# Fitting a minibinder to a HEPN domain-containing protein

A lysine projects from a helix of the target, a HEPN domain-containing protein, offering both a charged tip and a long hydrocarbon stem. A 76-residue minibinder meets it and the surrounding surface mainly through its own first helix.

Target sequence: MKIDSHLENLRESFEEVEMAIKKGLVLKQRTIGFHTSAAAVDMLEIILHQKNLIDPGLVLKHDWFDSMKTVSAKFPFDFPHKHLILSLMMKIEVPRNNLCYGKRQNEEVLEEIIRNFNHLKQLFQEVTGYEL

Starting binder: SLEEELERLKRDLRRYINLFDNRLTSGKEIDEEDFEEFKKVYEAFLGIVGEFGEKEAEENHTEQFERFLKILRAQQ

Co-folded model of the target and the binder:
Amino acid sequence: MKIDSHLENLRESFEEVEMAIKKGLVLKQRTIGFHTSAAAVDMLEIILHQKNLIDPGLVLKHDWFDSMKTVSAKFPFDFPHKHLILSLMMKIEVPRNNLCYGKRQNEEVLEEIIRNFNHLKQLFQEVTGYEL
Amino acid sequence: SLEEELERLKRDLRRYINLFDNRLTSGKEIDEEDFEEFKKVYEAFLGIVGEFGEKEAEENHTEQFERFLKILRAQQ
Repeated sequence: MKIDSHLENLRESFEEVEMAIKKGLVLKQRTIGFHTSAAAVDMLEIILHQKNLIDPGLVLKHDWFDSMKTVSAKFPFDFPHKHLILSLMMKIEVPRNNLCYGKRQNEEVLEEIIRNFNHLKQLFQEVTGYEL
Repeated sequence: SLEEELERLKRDLRRYINLFDNRLTSGKEIDEEDFEEFKKVYEAFLGIVGEFGEKEAEENHTEQFERFLKILRAQQ
């Protein structure tokens, strides 16, 4: 997927997460789960494409981020802030299925995901220079 | 109860803080209408927090209020 397509998807997800925060985190739990996960993958894919670290046809899978062992095996190469970025990816991706398909979570769980998501956005902007 | 009202105000304050941080990390500005609502919640919080002796919470939210006020003024 081209960087421009990733950026278009990213803009949509950023808007959905912003509206979810406005309306209420617990009320919008599924929206937050889907869009923070999708946007996190888009941000990491843009970083890797910009640094020429992945093949154009490679698509990151959500379940790669279930454990540090799997993450380390899938990303053996270096990039700016790698360890922190991959740690934030895990913190967003591990709870994803429970947010999307599971029972209502408490507000503190959703607030932590939003904080981790915002931190990933800051690193994304720092590494790539994109402002969305 | 007053305690329930305090907890509601704290949740509302965190919601606006998350909203503003989310907008700023996306390269956007703080919306003036959202800040005015945040200010109303902050003022209500200040009006009752003293009854509970939560000085750390009071100081933390005052720091956040002043931070976003400074950012809002810089946008104008």

That lysine is target K121. Every structure and effect on binding here comes from a computer model's assessment of the interface, not from measurement. Each round mutates the reference, the best design so far, and is judged against it.

## Round 1: S26E+A57E

Binder S26, ending helix 1, hydrogen-bonds to target K121 and, backbone to backbone, to L132. Binder A57, in helix 3, makes no lasting contact. What is S26E+A57E likely to do to binding?

Prediction: Likely enhance it, and both mutations carry forward. E26 packs against target F14 and forms a salt bridge with K121, which may outweigh repulsion from nearby E18. E57 stays off the interface, though neither mutation is tested alone.

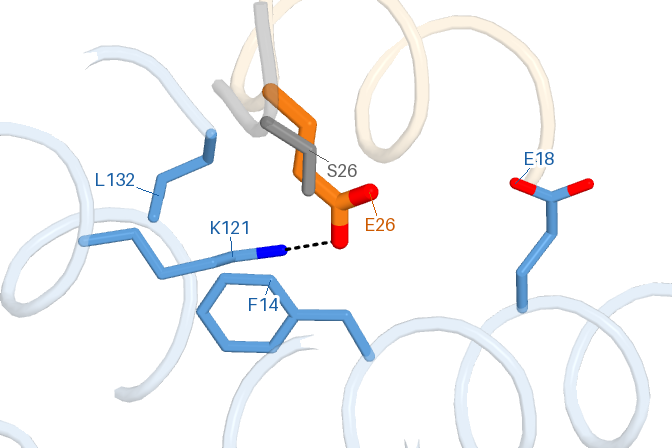
S26E, with the old side chain gray, the new one orange, and target F14, E18, K121 and L132 blue. Dashes in these pictures mark polar contacts in a single prediction; only those that persist from model to model count as bonds in the text.

## Round 2: N22S

Binder N22, in helix 1, rests against target I21 and hydrogen-bonds to K121. Is the N22S variant a weaker or stronger partner?

Prediction: Much weaker, it appears, so the reference stands. Serine still bonds to K121 but leaves I21, and binder N18 loses its hydrogen bond to target E111. Giving up packing without replacing it may be the cost.

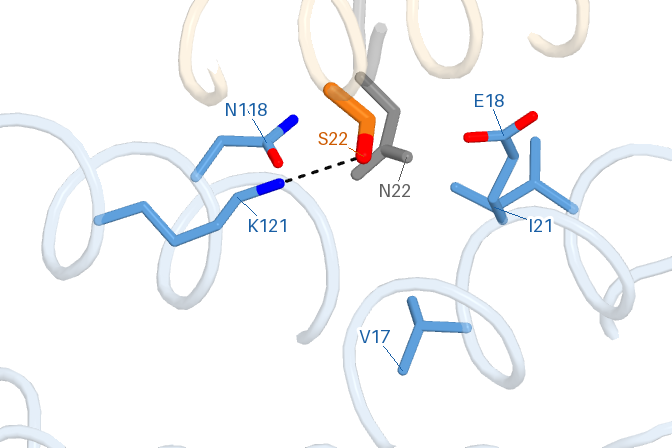
N22S beside target I21, N118 and K121.

## Round 3: N22D+K28R

Binder N22 touches target I21 and K121, while binder loop residue K28 pairs with target E18. Suppose N22D+K28R were present. Would this become a poorer binder?

Prediction: Yes, a far poorer one, with no reliable placement on the target. Aspartate may sit badly near target E18, but the two mutations cannot be separated.

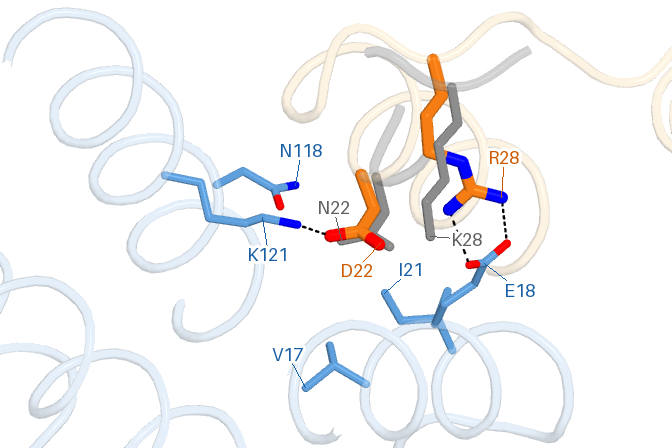
N22D+K28R with target E18, I21 and K121.

## Round 4: E26Y

Binder E26 lies against target F14 and pairs with K121. Is binding impaired by E26Y?

Prediction: Yes, severely, and the model settles on no convincing complex. Losing the negative charge beside K121 is a plausible cause, as is the ring's bulk.

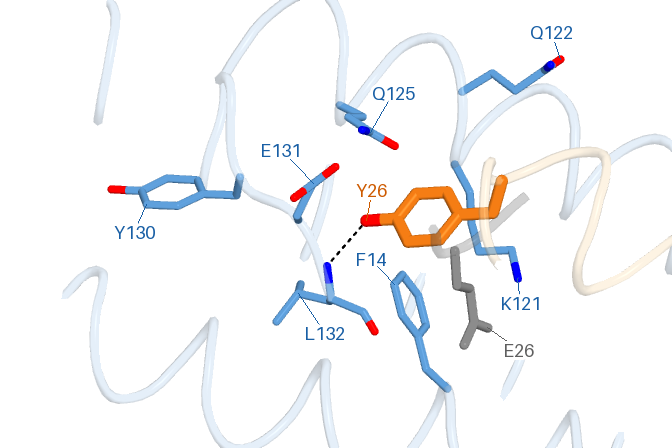
E26Y among target F14, K121 and L132.

## Round 5: T25S

Binder T25, in helix 1, presses on target N118 and K121, and its backbone bonds to Q125. What is T25S likely to do to binding?

Prediction: Likely enhance it, so T25S joins the reference. Serine hydrogen-bonds to target N118 and K121 and touches Q122, although binder K28 and D34 lose their salt bridges. Shedding a methyl group probably lets the hydroxyl fit a tight spot.

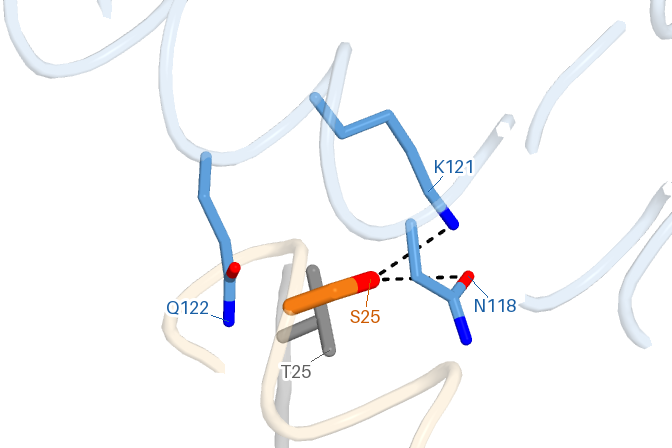
T25S facing target N118, K121 and Q122.

## Round 6: S25Q+D34E

Binder S25 bonds to target N118 and K121, while binder D34, in helix 2, only grazes target K22. Is the S25Q+D34E variant a weaker or stronger partner?

Prediction: Far weaker, it appears, with no dependable binding arrangement. Glutamine may be too long for serine's place, though D34E could contribute.

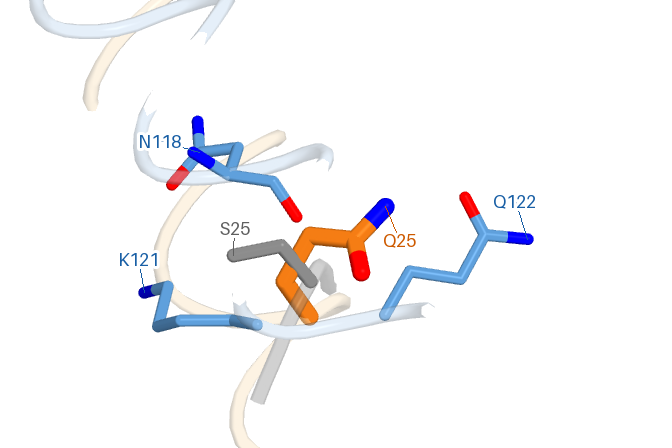
S25Q near target N118, K121 and Q122.

## Round 7: N18L+N22S

In binder helix 1, N18 hydrogen-bonds to target E111, and N22 contacts target I21 and K121. Suppose N18L+N22S were present. Would this become a poorer binder?

Prediction: No, a better one, and it becomes the reference. L18 packs against target E111, I114 and R115, its backbone bonding to N118, while S22 bonds to target K121. Binder R15 gains a bond to the backbone of target I21. Since N22S alone fares badly in round 2, leucine's nonpolar packing plausibly drives the gain, but N18L is not tested alone.

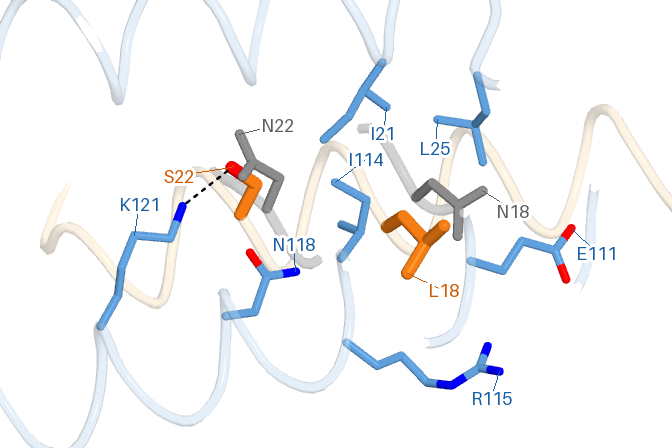
N18L+N22S with target I21, E111, I114, R115 and K121.

## Round 8: L18Y+E26G

Binder L18 covers target E111, I114 and R115, and binder E26 meets target F14 and K121. Is binding impaired by L18Y+E26G?

Prediction: Yes, greatly. Tyrosine keeps leucine's packing partners and hydrogen-bonds to R115, but glycine makes only a backbone bond to target L132. The lost salt bridge, the larger ring or both may be responsible.

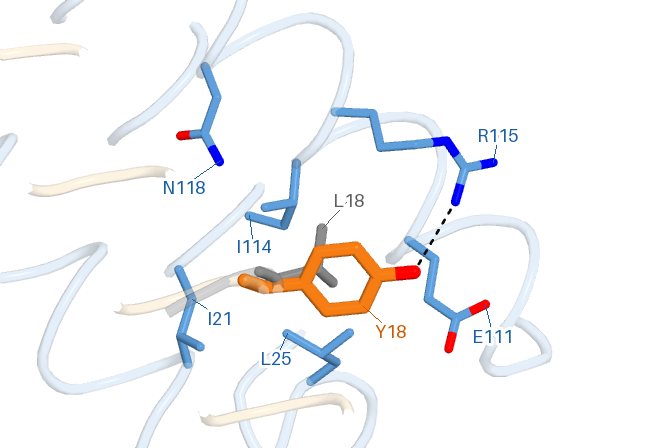
L18Y against target E111, I114 and R115.

## Round 9: R23Y+E26N

Binder R23, in helix 1, forms a salt bridge with target E18, as binder E26 does with target K121. What is R23Y+E26N likely to do to binding?

Prediction: Likely diminish it. Y23 still touches E18, and N26 reaches target F14, K121, E131 and L132. Both salt bridges vanish, suggesting that broader neutral contact does not replace paired charges here.

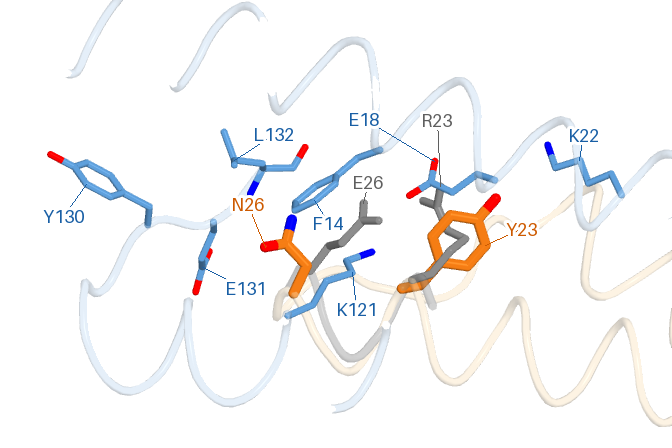
R23Y+E26N with target F14, E18, K121 and L132.

## Round 10: R15Y+D21H

In binder helix 1, R15 hydrogen-bonds to the backbone of target I21 and K22, and D21 just brushes target N118. Is the R15Y+D21H variant a weaker or stronger partner?

Prediction: Much weaker, it appears. H21 bonds to N118, but Y15 merely leans on I21. Arginine suits exposed backbone carbonyls, so losing those bonds is a likely, though unisolated, cause.

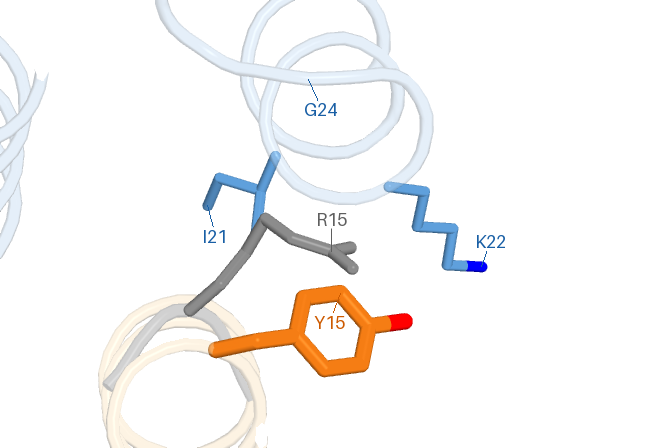
R15Y beside target I21, K22 and G24.

## Round 11: R11N+L19M

Along binder helix 1, R11 touches target E107, and L19 sits on target I21 and K22. Suppose R11N+L19M were present. Would this become a poorer binder?

Prediction: Yes, a far poorer one. M19 keeps leucine's partners, but N11 makes no stable contact, and binder R15 and L18 each lose some packing. Asparagine's short reach or methionine's flexibility could be responsible.

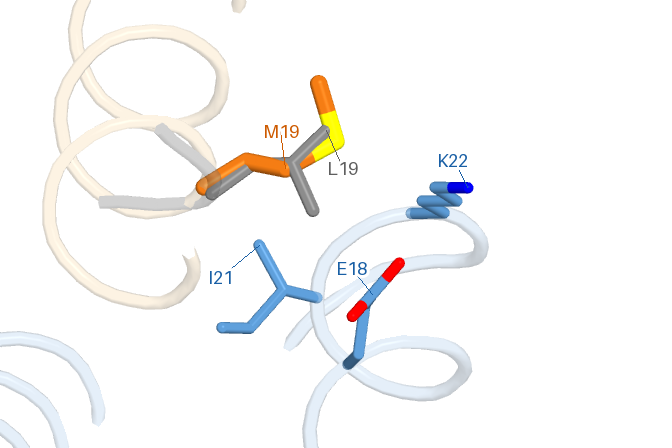
L19M near target E18, I21 and K22.

## Round 12: K28W

Binder K28 now makes only glancing contact with target E18 and L132. Is binding impaired by K28W?

Prediction: Yes, severely. Tryptophan lies against L132 and hydrogen-bonds to its backbone. These added contacts do not explain the drop.

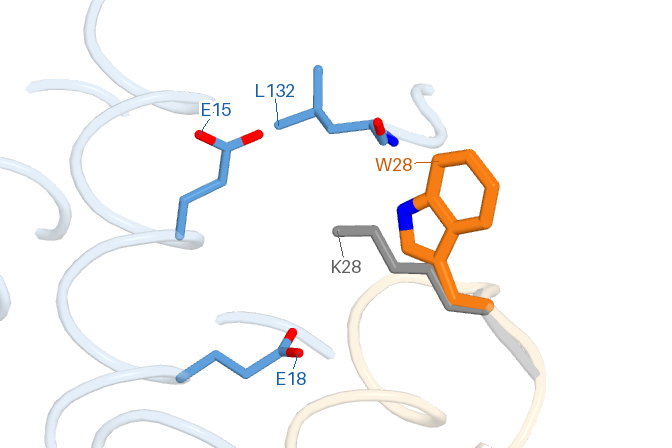
K28W with target E15, E18 and L132.

## Round 13: R23Y+S25W

Binder R23 pairs with target E18, while binder S25 nestles against target N118 and bonds to K121. What is R23Y+S25W likely to do to binding?

Prediction: Likely diminish it sharply. Y23 trades the salt bridge for a hydrogen bond to target K22. W25 spreads over target N118, K121 and Q122 without serine's bond. Lost charge and added bulk may both matter.

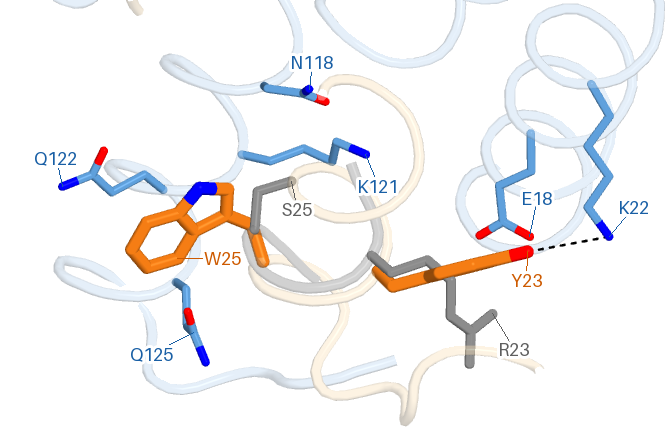
R23Y+S25W with target E18, K22, N118 and K121.

## Round 14: R14D+K28I

Binder R14, in helix 1, forms a salt bridge with target E111, while binder K28 hardly reaches the target. Is the R14D+K28I variant a weaker or stronger partner?

Prediction: Far weaker, it appears. D14 puts a negative charge beside E111, binder L18 loses part of its grip, and I28 makes no lasting contact. Repulsion is the likely problem, though K28I may share the blame.

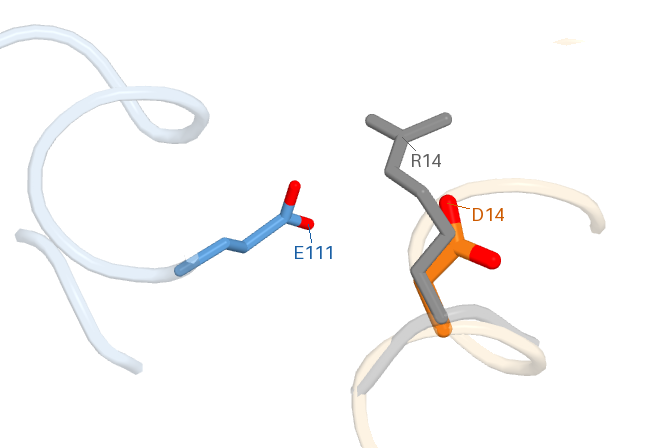
R14D opposite target E111.

## Round 15: S25Y

Binder S25 fits against target N118 and hydrogen-bonds to K121. Suppose S25Y were present. Would this become a poorer binder?

Prediction: Yes, a much poorer one. Tyrosine touches target N118, K121 and Q122, but serine's bond is gone, as is the bond from binder G27's backbone to target Q125. This single mutation supports the inference that the position needs a small residue.

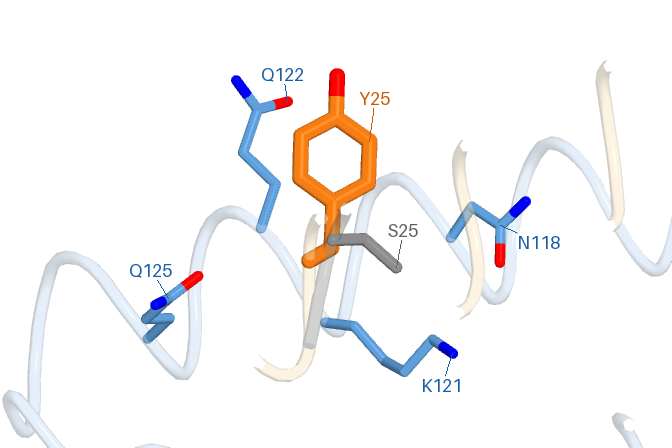
S25Y among target N118, K121, Q122 and Q125.

## Round 16: R23L+D34E

In the current reference, binder R23 and D34 form salt bridges with target E18 and K22, respectively. Is binding impaired by R23L+D34E?

Prediction: Yes, greatly. E34 preserves its bridge, whereas L23 can only rest against E18. That points to the lost positive charge, in line with both R23Y variants, although none changes position 23 alone.

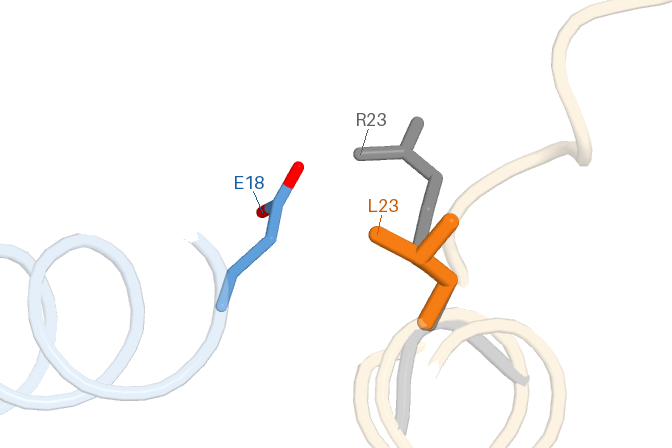
R23L next to target E18.

## Round 17: D34Y

Binder D34 reaches from helix 2 to pair with target K22. What is D34Y likely to do to binding?

Prediction: Likely next to nothing, so the reference keeps D34. Tyrosine lies against K22 instead. Either this peripheral salt bridge contributes little or the ring's packing compensates.

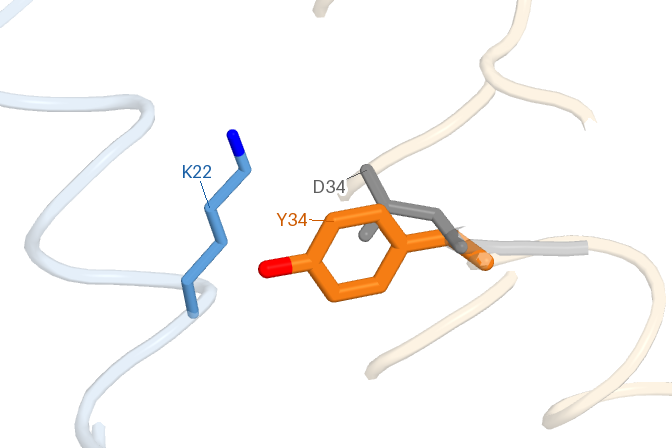
D34Y beside target K22.

## Round 18: L18D

Binder L18 lies across target E111, I114 and R115. Is the L18D variant a weaker or stronger partner?

Prediction: Much weaker, it appears. Aspartate still touches I114 but brings like charge close to E111, and binder R15 loses its bond to target I21. Repulsion and reduced nonpolar contact probably combine.

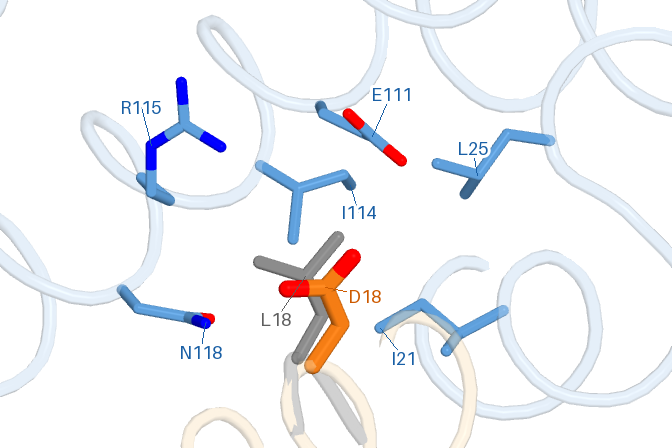
L18D facing target E111, I114 and R115.

## Round 19: L18V+L19K

Binder L18 contacts target E111, I114 and R115, and binder L19 covers target I21 and K22. Suppose L18V+L19K were present. Would this become a poorer binder?

Prediction: Yes, a far poorer one, which the model cannot place with confidence. Valine is shorter and less suited to a helix, and lysine would bring positive charge toward K22. Either could be the cause.

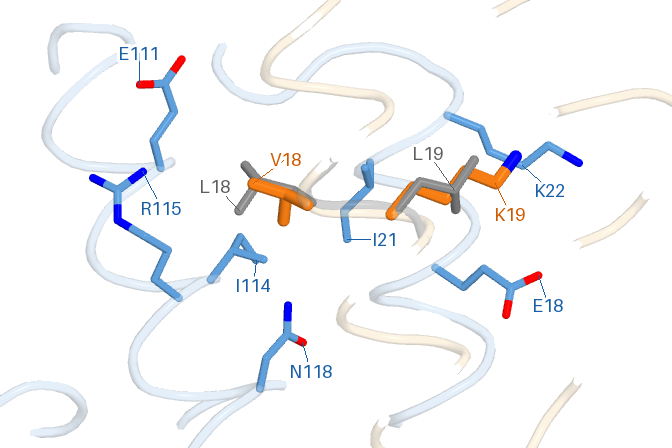
L18V+L19K laid onto the reference's pose, with target I21, K22, E111 and I114.

## The resulting design

The best design is the reference from round 7, carrying N18L+N22S+T25S+S26E+A57E. It is predicted to bind far better than the start, and its interface is modelled with confidence.

Final binder: SLEEELERLKRDLRRYILLFDSRLSEGKEIDEEDFEEFKKVYEAFLGIVGEFGEKEEEENHTEQFERFLKILRAQQ

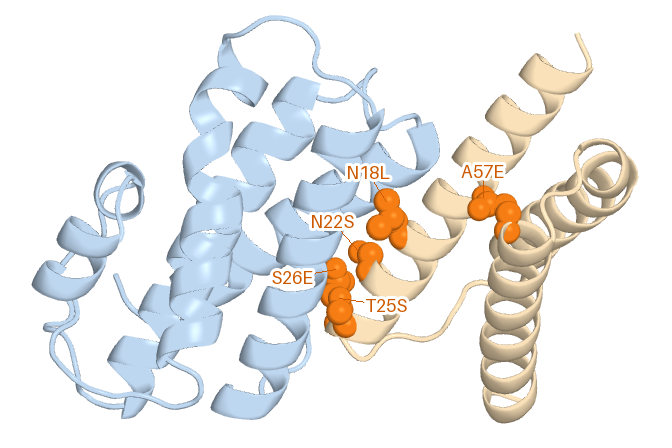
The whole final complex, with the target pale blue, the binder pale orange and the mutated side chains as orange spheres.

## What this target wants

The predictions favor an interface carried by binder helix 1, with leucine at position 18 against target I114 and the stems of E111 and R115, and leucine at 19 over target I21 and K22. Around target K121, they favor a small hydroxyl side chain at binder position 25 and glutamate at 26. Serine at binder position 22 is favored only in the design that also has L18.

The favored binder also keeps its arginines: R14 and R23 pair with target E111 and E18, R15 bonds to the target's backbone, and R11 touches target E107. Support for these and for L19 is less direct, since each is changed only alongside another residue. Binder position 34 accepts either aspartate or tyrosine.

On the binder, the predictions argue against bulk at 25, tryptophan at 28, negative charge at 14 or 18, and neutral replacements for the charged residues at 23 and 26, even when a replacement touches more of the target.